# Reading a minibinder's interface, mutation by mutation

The target is a DUF3783 domain-containing protein from unclassified Bacteroides, and the sequence shown may be just one domain of it.

Target sequence: MKEVLLYNLNNEKGKRIREVCASLSVSCRDITPADYLETIGALAGIVGYPRRHTPAGPAFGEEMMIFCDFNSDDIYNFLSRSKAAGIAPVHLKAALTPHNVQWNSLQIREELLKEHAAMNGGSAK

The binder is a 63-residue miniprotein.

Starting design: MRIRFSRRHRGFLEYLYRKLREMGLSDEEAEDIIERAYEKFLRKGEGSENSAVALVAFVLEER

Computed backbone of the complex, before any changes:
Amino acid sequence: MKEVLLYNLNNEKGKRIREVCASLSVSCRDITPADYLETIGALAGIVGYPRRHTPAGPAFGEEMMIFCDFNSDDIYNFLSRSKAAGIAPVHLKAALTPHNVQWNSLQIREELLKEHAAMNGGSAK
Amino acid sequence: MRIRFSRRHRGFLEYLYRKLREMGLSDEEAEDIIERAYEKFLRKGEGSENSAVALVAFVLEER
Repeated sequence: MKEVLLYNLNNEKGKRIREVCASLSVSCRDITPADYLETIGALAGIVGYPRRHTPAGPAFGEEMMIFCDFNSDDIYNFLSRSKAAGIAPVHLKAALTPHNVQWNSLQIREELLKEHAAMNGGSAK
Repeated sequence: MRIRFSRRHRGFLEYLYRKLREMGLSDEEAEDIIERAYEKFLRKGEGSENSAVALVAFVLEER
């Protein structure tokens, strides 16, 4: 039920993130370009969001995580434990919501990139 | 707590304040962290679809 969708984390960092997920009894899954144009609801297996067998979307390089079925405590616990384990932050992060459940991975990435770029003046250290 | 917030985020910021106090931070330390995190959040843009995730991340960064 609770699940983290992982993008561009098929590596040692992702392995450590999967260990955090296991310690919290949270499922996790790698999402590849073959699935980028499916809705997040379809990827999360939510009833009413069937897979449409879309073509592959364009690859991208940024790490990203999407938290499915996470409440406030779940988000806090995951991020706190990841920090305690010494895992470097994944900058593109989103929780699945009623608004974005119909979006695909590229649409969520685009929104997160816009938000990240807007902060470029505040990171001067 | 005396931090001025928008109505949309006040309840969640109070939740994060309580989490910081439960961890042993003083009222002043917790309020300072929340204020700095919220200032960063506002620069990111109000109305973000992912406000909860962003606020938690900023709070953890400031601690």

The site on the target includes a helix running from Ser72 to Lys83, strand residues Phe67 and Lys93 to Ala95, a loop carrying His99 and Trp103, and another helix bearing Glu115 and Met119. Every effect described here rests on a prediction of the complex, so structures and outcomes alike are computed, not measured.

Each design mutates the best design so far and is compared with it. Residues numbered above 63 always belong to the target.

## F12G, K19R and K44N

What happens when the binder takes F12G and K19R in helix 2, plus K44N in helix 3?

Result: Computed binding falls sharply, and the starting design stays. In it, Phe12 rests on target Ser72, while Lys19 and Lys44 form salt bridges with Asp73 and Glu115. The mutant cannot be placed reliably, and no single mutation can be blamed.

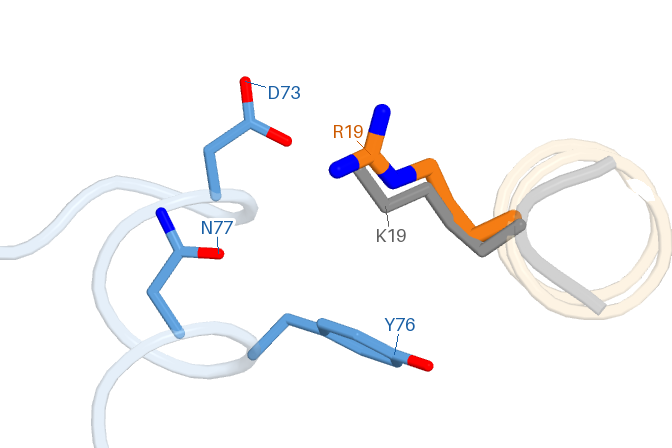
K19R, laid onto the earlier design's pose near Asp73, Tyr76 and Asn77, with the old side chain gray, the new one orange and target residues blue. Each close-up shows one of several predicted models, with close polar atoms joined by dashes; the description keeps to bonds found in a majority of the models.

## G45A

What does adding one methyl group to helix 3 do?

Result: G45A is predicted to strengthen binding greatly and is carried forward. Gly45 has no steady target contact, and Ala45 only grazes Met119, while binder Lys44 loses its packing and salt bridge with Glu115. These contacts hardly explain the gain. Alanine favors helices more than glycine does, so it may steady helix 3.

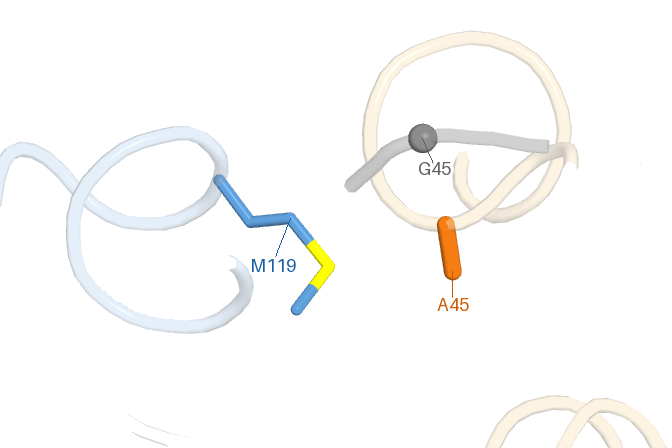
G45A beside target Met119.

## M23E

How does a charged glutamate fare in place of methionine in helix 2?

Result: Computed binding goes up, and M23E is kept. Met23 only brushes target Tyr76, whereas Glu23 packs against it and forms a hydrogen bond. A carboxylate is a good partner for a tyrosine hydroxyl, which plausibly explains the gain. The backbone of binder Leu60 also picks up a hydrogen bond to Lys83.

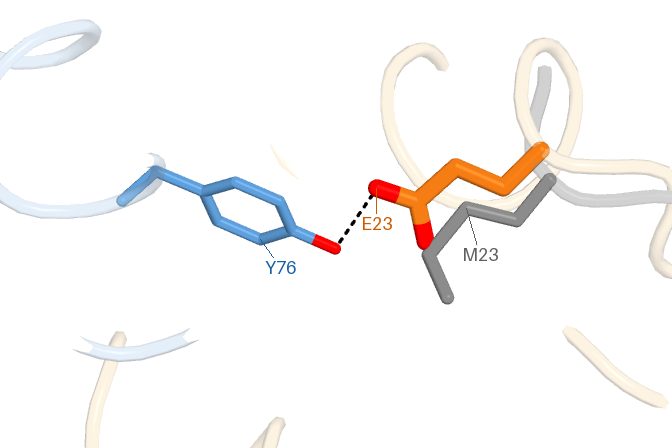
M23E beside target Tyr76.

## K44M, L60A and E61D

What follows from K44M in helix 3 together with L60A and E61D in helix 4?

Result: The trio is predicted to weaken binding severely and is dropped. Beforehand, Lys44 lies against target Met119, Leu60 covers Tyr76, Leu79 and Ser80, and Glu61 skims Lys83. Afterward, no dependable arrangement emerges. Alanine could not cover the same surface as leucine, but that is only one possible cause.

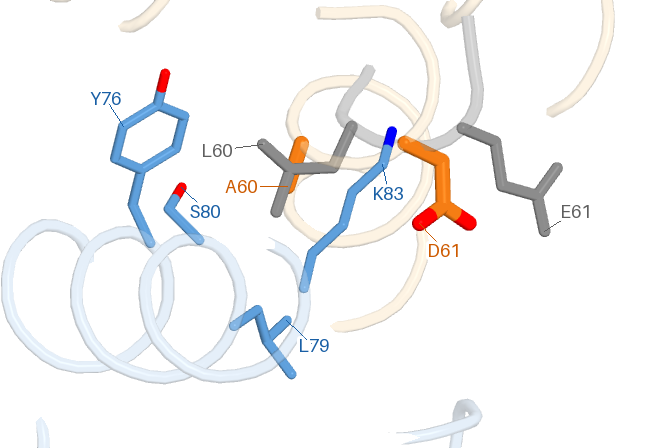
L60A and E61D with target Tyr76, Leu79, Ser80 and Lys83.

## L16F

What does an aromatic ring do at position 16 in helix 2?

Result: Computed binding drops steeply, so Leu16 stays. Both side chains pack against target Tyr76, but with Phe16, binder Tyr15 loses its packing on Ser72 and its hydrogen bonds to the backbone of Ser72 and Asp73. New contacts with Asn77, Glu115 and Trp103 do not compensate. The larger ring may shift how the binder sits.

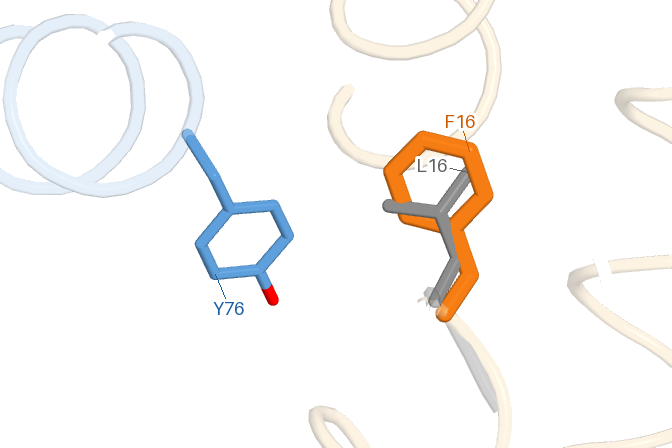
L16F beside target Tyr76.

## S48I

What if a small polar residue in the loop before helix 4 becomes hydrophobic?

Result: S48I leaves predicted binding about the same and is not kept. Ser48 hydrogen-bonds to target Glu115, whereas Ile48 packs against it. Binder Ala45 and Val53 also gain packing on Met119 and Ala94. The added packing may roughly offset the lost hydrogen bond.

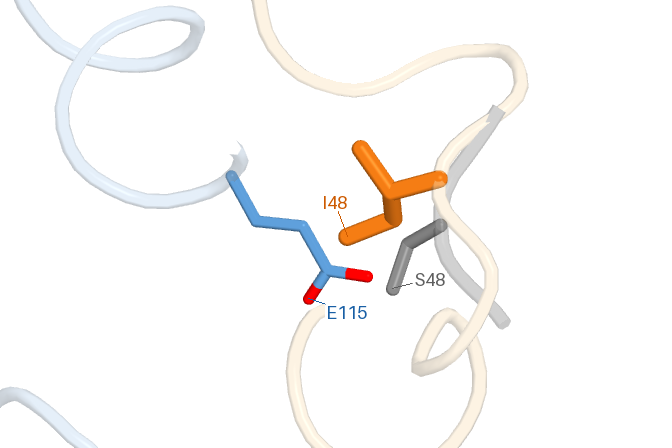
S48I beside target Glu115.

## K19R, N50Q and V53I

How does the binder respond to K19R in helix 2, N50Q in the loop and V53I in helix 4?

Result: Together they are predicted to strengthen binding, and all three join the best design so far. Arg19 keeps the salt bridge to target Asp73 and the packing on Tyr76, and its guanidinium group adds a hydrogen bond to Asn77. Gln50 still touches Ala94 and hydrogen-bonds to the Ala95 backbone, but no longer packs on Ala95.

Ile53, one carbon larger than valine, adds Ala94 to its contacts with Phe67, Ile75, Lys93 and Ala95, perhaps filling this largely nonpolar patch better. Binder Leu60 loses its hydrogen bond to Lys83. The credit cannot be divided among the three mutations.

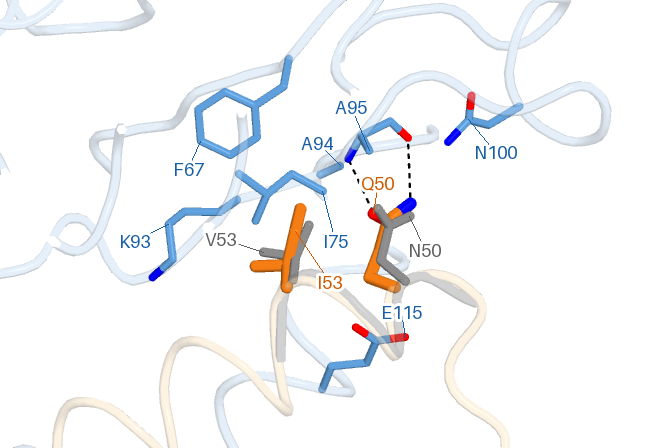
V53I and N50Q with target Phe67, Ile75, Lys93, Ala94 and Ala95.

## R19H, K44E and L60F

What comes of combining R19H, K44E and L60F, each in a different helix?

Result: Computed binding goes far down, and none is retained. The mutant has no trustworthy placement. Histidine is shorter than arginine and usually neutral, so it may not sustain the links to target Asp73 and Asn77. Glu44 reverses a charge near Met119, and Phe60 adds bulk where leucine meets Tyr76, Leu79 and Ser80. Any of these could contribute.

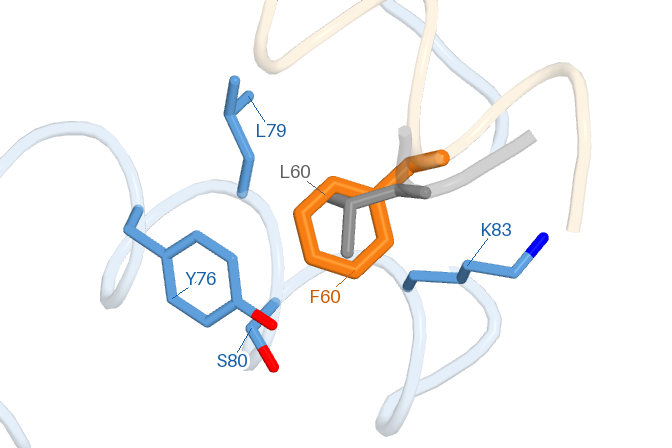
L60F with target Tyr76, Leu79, Ser80 and Lys83.

## E23F, E49Q and I53S

What is the effect of E23F in helix 2, E49Q in the loop and I53S in helix 4?

Result: The combination is predicted to weaken binding greatly and is set aside. The modelled complex is too uncertain to show new contacts. Phenylalanine cannot reproduce Glu23's hydrogen bond to target Tyr76, Gln49 removes a charge beside His99, and serine is small and polar for the patch that Ile53 fills. Their separate costs are unknown.

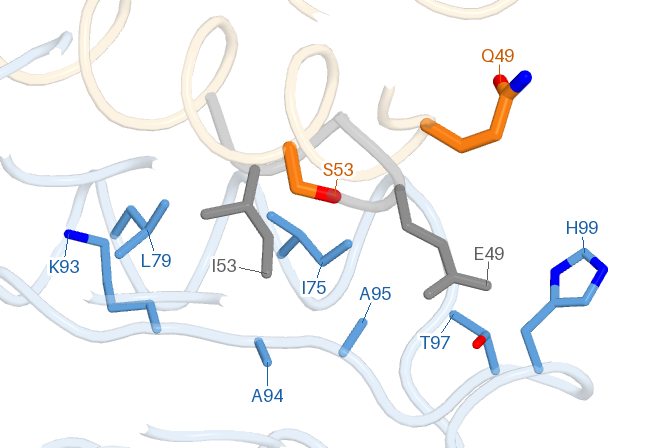
I53S and E49Q, laid onto the earlier design's pose near target Ile75, Lys93, Ala94, Ala95 and His99.

## K44R

Does it matter which positive side chain sits at position 44 in helix 3?

Result: With K44R, computed binding is essentially unchanged, so Lys44 remains. Both residues pack against target Met119, suggesting that either long side chain can do this job.

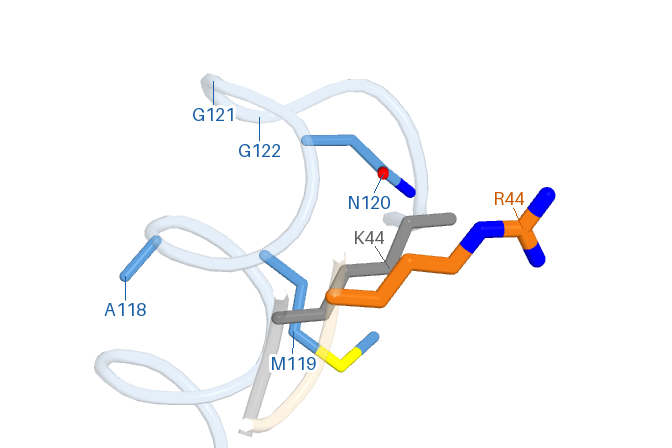
K44R near target Ala118, Met119 and Asn120.

## F12Q

What happens when an aromatic residue in helix 2 gives way to a polar amide?

Result: F12Q is predicted to weaken binding and is not adopted. Phe12 lies against target Ser72, while Gln12 finds no steady partner. The broad ring probably offers a packing surface that flexible glutamine lacks.

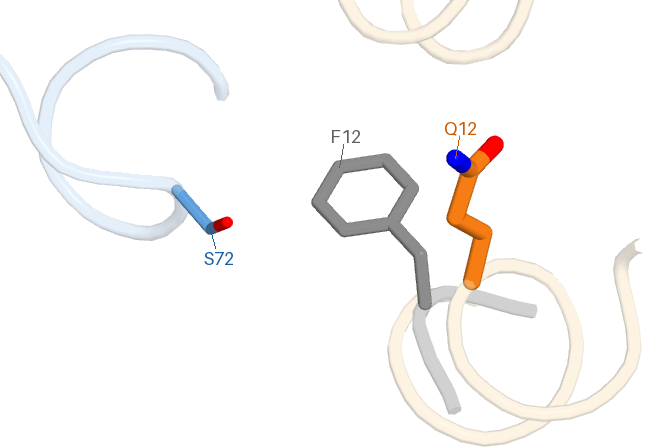
F12Q beside target Ser72.

## Y15H

How does histidine compare with tyrosine at position 15 in helix 2?

Result: Computed binding goes down, and Tyr15 stays. His15 still packs on target Ser72 and Asp73 and hydrogen-bonds to Asp73, but it loses tyrosine's hydrogen bonds to the backbone of both residues. The shorter side chain likely cannot reach them.

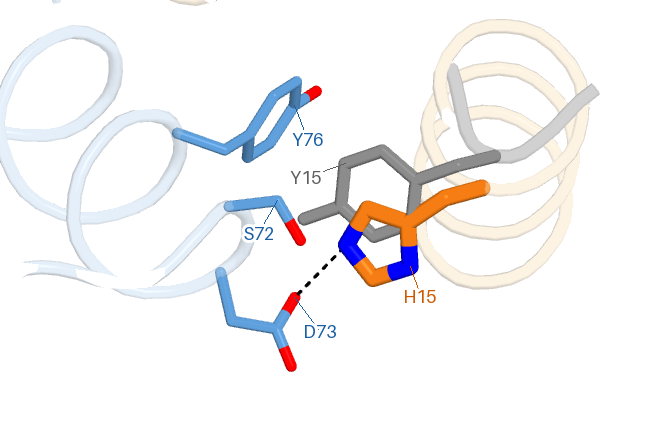
Y15H with target Ser72, Asp73 and Tyr76.

## F58L, L60F and E61K

What do F58L, L60F and E61K do together in helix 4?

Result: Predicted binding weakens sharply, and the set is discarded. Before the change, Phe58 touches target Met119, Leu60 covers Tyr76, Leu79 and Ser80, and Glu61 has no steady contact. The mutant's position is unresolved. Every design replacing Leu60 has fared badly, though always with other mutations present.

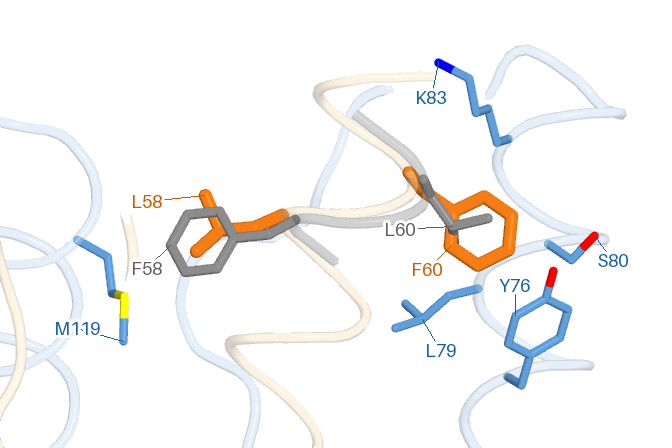
L60F and F58L with target Tyr76, Leu79, Ser80, Lys83 and Met119.

## F58L

What does F58L do by itself?

Result: Computed binding holds about level, and Phe58 is retained. Leu58 loses the contact with target Met119, which therefore seems dispensable. The previous design's decline more likely involves L60F, E61K or the combination.

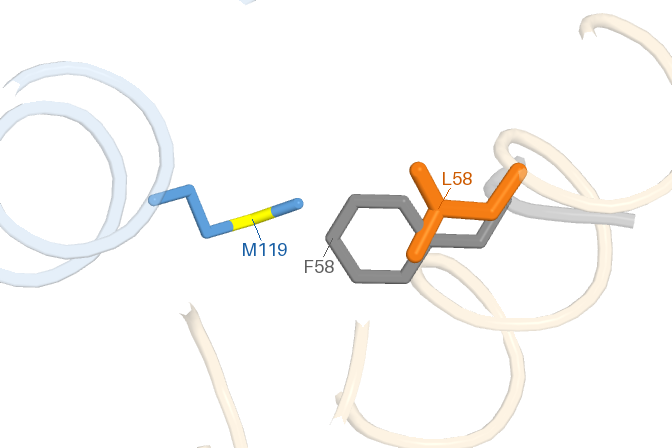
F58L beside target Met119.

## K44R, E49K and F58Y

How does the binder fare with K44R in helix 3, E49K in the loop and F58Y in helix 4?

Result: Predicted binding shows little change, and the best design so far stands. Arg44 only grazes target Met119, and Tyr58 has no steady contact. Glu49 packs on and hydrogen-bonds to His99, whereas Lys49 forms a salt bridge with Glu111 and a backbone hydrogen bond to Glu115. This loop position appears able to find a partner with either charge.

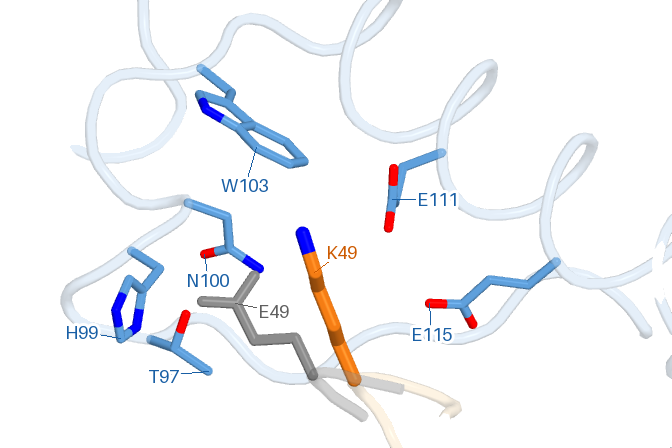
E49K near target His99, Trp103, Glu111 and Glu115.

## L16F with Arg19, Gln50 and Ile53 present

What does L16F do in helix 2 now that the binder has changed around it?

Result: It is again predicted to weaken binding greatly, and Leu16 stays. Phe16 packs on target Tyr76, as leucine does. This time binder Tyr15 keeps its contacts, but Ser48 and Gln50 lose their hydrogen bonds to Glu115 and the Ala95 backbone.

In both L16F designs, binder Ser48 gains packing on Glu115 and Glu49 on Trp103. Such distant changes suggest that the extra bulk shifts the binder, although the contacts do not settle the cause.

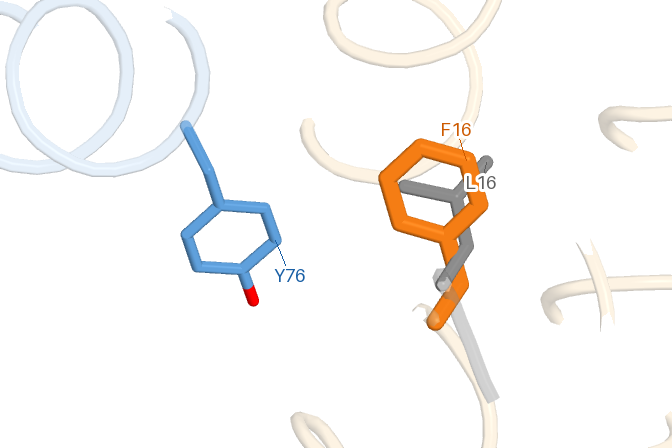
L16F beside target Tyr76.

## F12Y, Y15S and A57M

What follows from F12Y and Y15S in helix 2, along with A57M in helix 4?

Result: Computed binding falls a long way, and none is carried forward. Tyr12 preserves the packing on target Ser72, and Met57 merely brushes Lys93 as well as Leu79. Ser15 hydrogen-bonds to Ser72 but loses tyrosine's packing and all its links to Asp73, while binder Ser48 loses its hydrogen bond to Glu115. Given the Y15H result, shortening residue 15 is a plausible cause, though it is not isolated here.

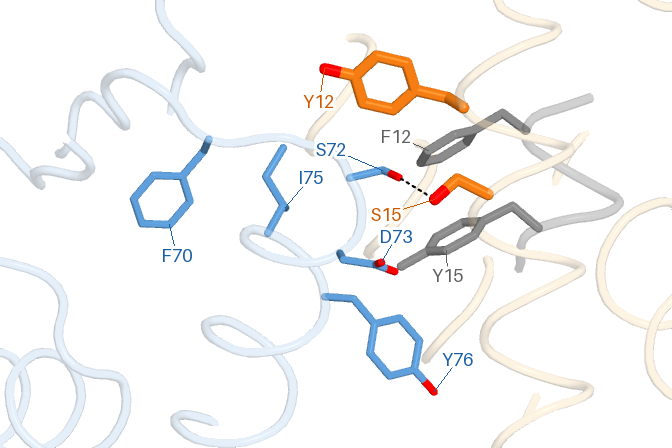
Y15S and F12Y with target Ser72, Asp73 and Tyr76.

## The final design and what this target wants

The best design overall carries K19R, M23E, G45A, N50Q and V53I. It is predicted to bind far more strongly than the starting design, and its interface is modelled with confidence.

Final design: MRIRFSRRHRGFLEYLYRRLREEGLSDEEAEDIIERAYEKFLRKAEGSEQSAIALVAFVLEER

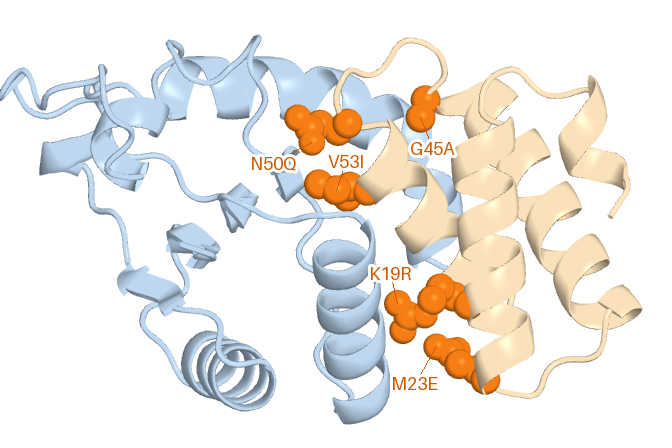
The whole final complex, with the target pale blue, the binder pale orange and side chains that differ from the start as orange spheres.

Along the target helix from Ser72 to Asn77, the predictions favor an aromatic ring at binder position 12, tyrosine's reach and hydroxyl at 15, leucine at 16 and a hydrogen-bonding glutamate at 23. Arginine at 19 pairs with Asp73 and reaches Asn77, though its benefit appears only alongside Gln50 and Ile53.

In binder helix 4, the favored design sets aliphatic Ile53, Val56 and Leu60 against the largely nonpolar surface around target Phe67, Ile75, Tyr76 and Leu79, with nearby Gln50 hydrogen-bonding to the Ala95 backbone. Alanine is strongly favored over glycine at binder position 45, possibly for helix stability. Positions 48, 49 and 58 tolerate some variety, and 44 accepts lysine or arginine.

The predictions argue against phenylalanine at 16, glutamine at 12 and shorter side chains at 15. On the weaker evidence of combined mutations, they also discourage replacing Leu60, putting a small polar residue at 53 or removing the positive charge at 44.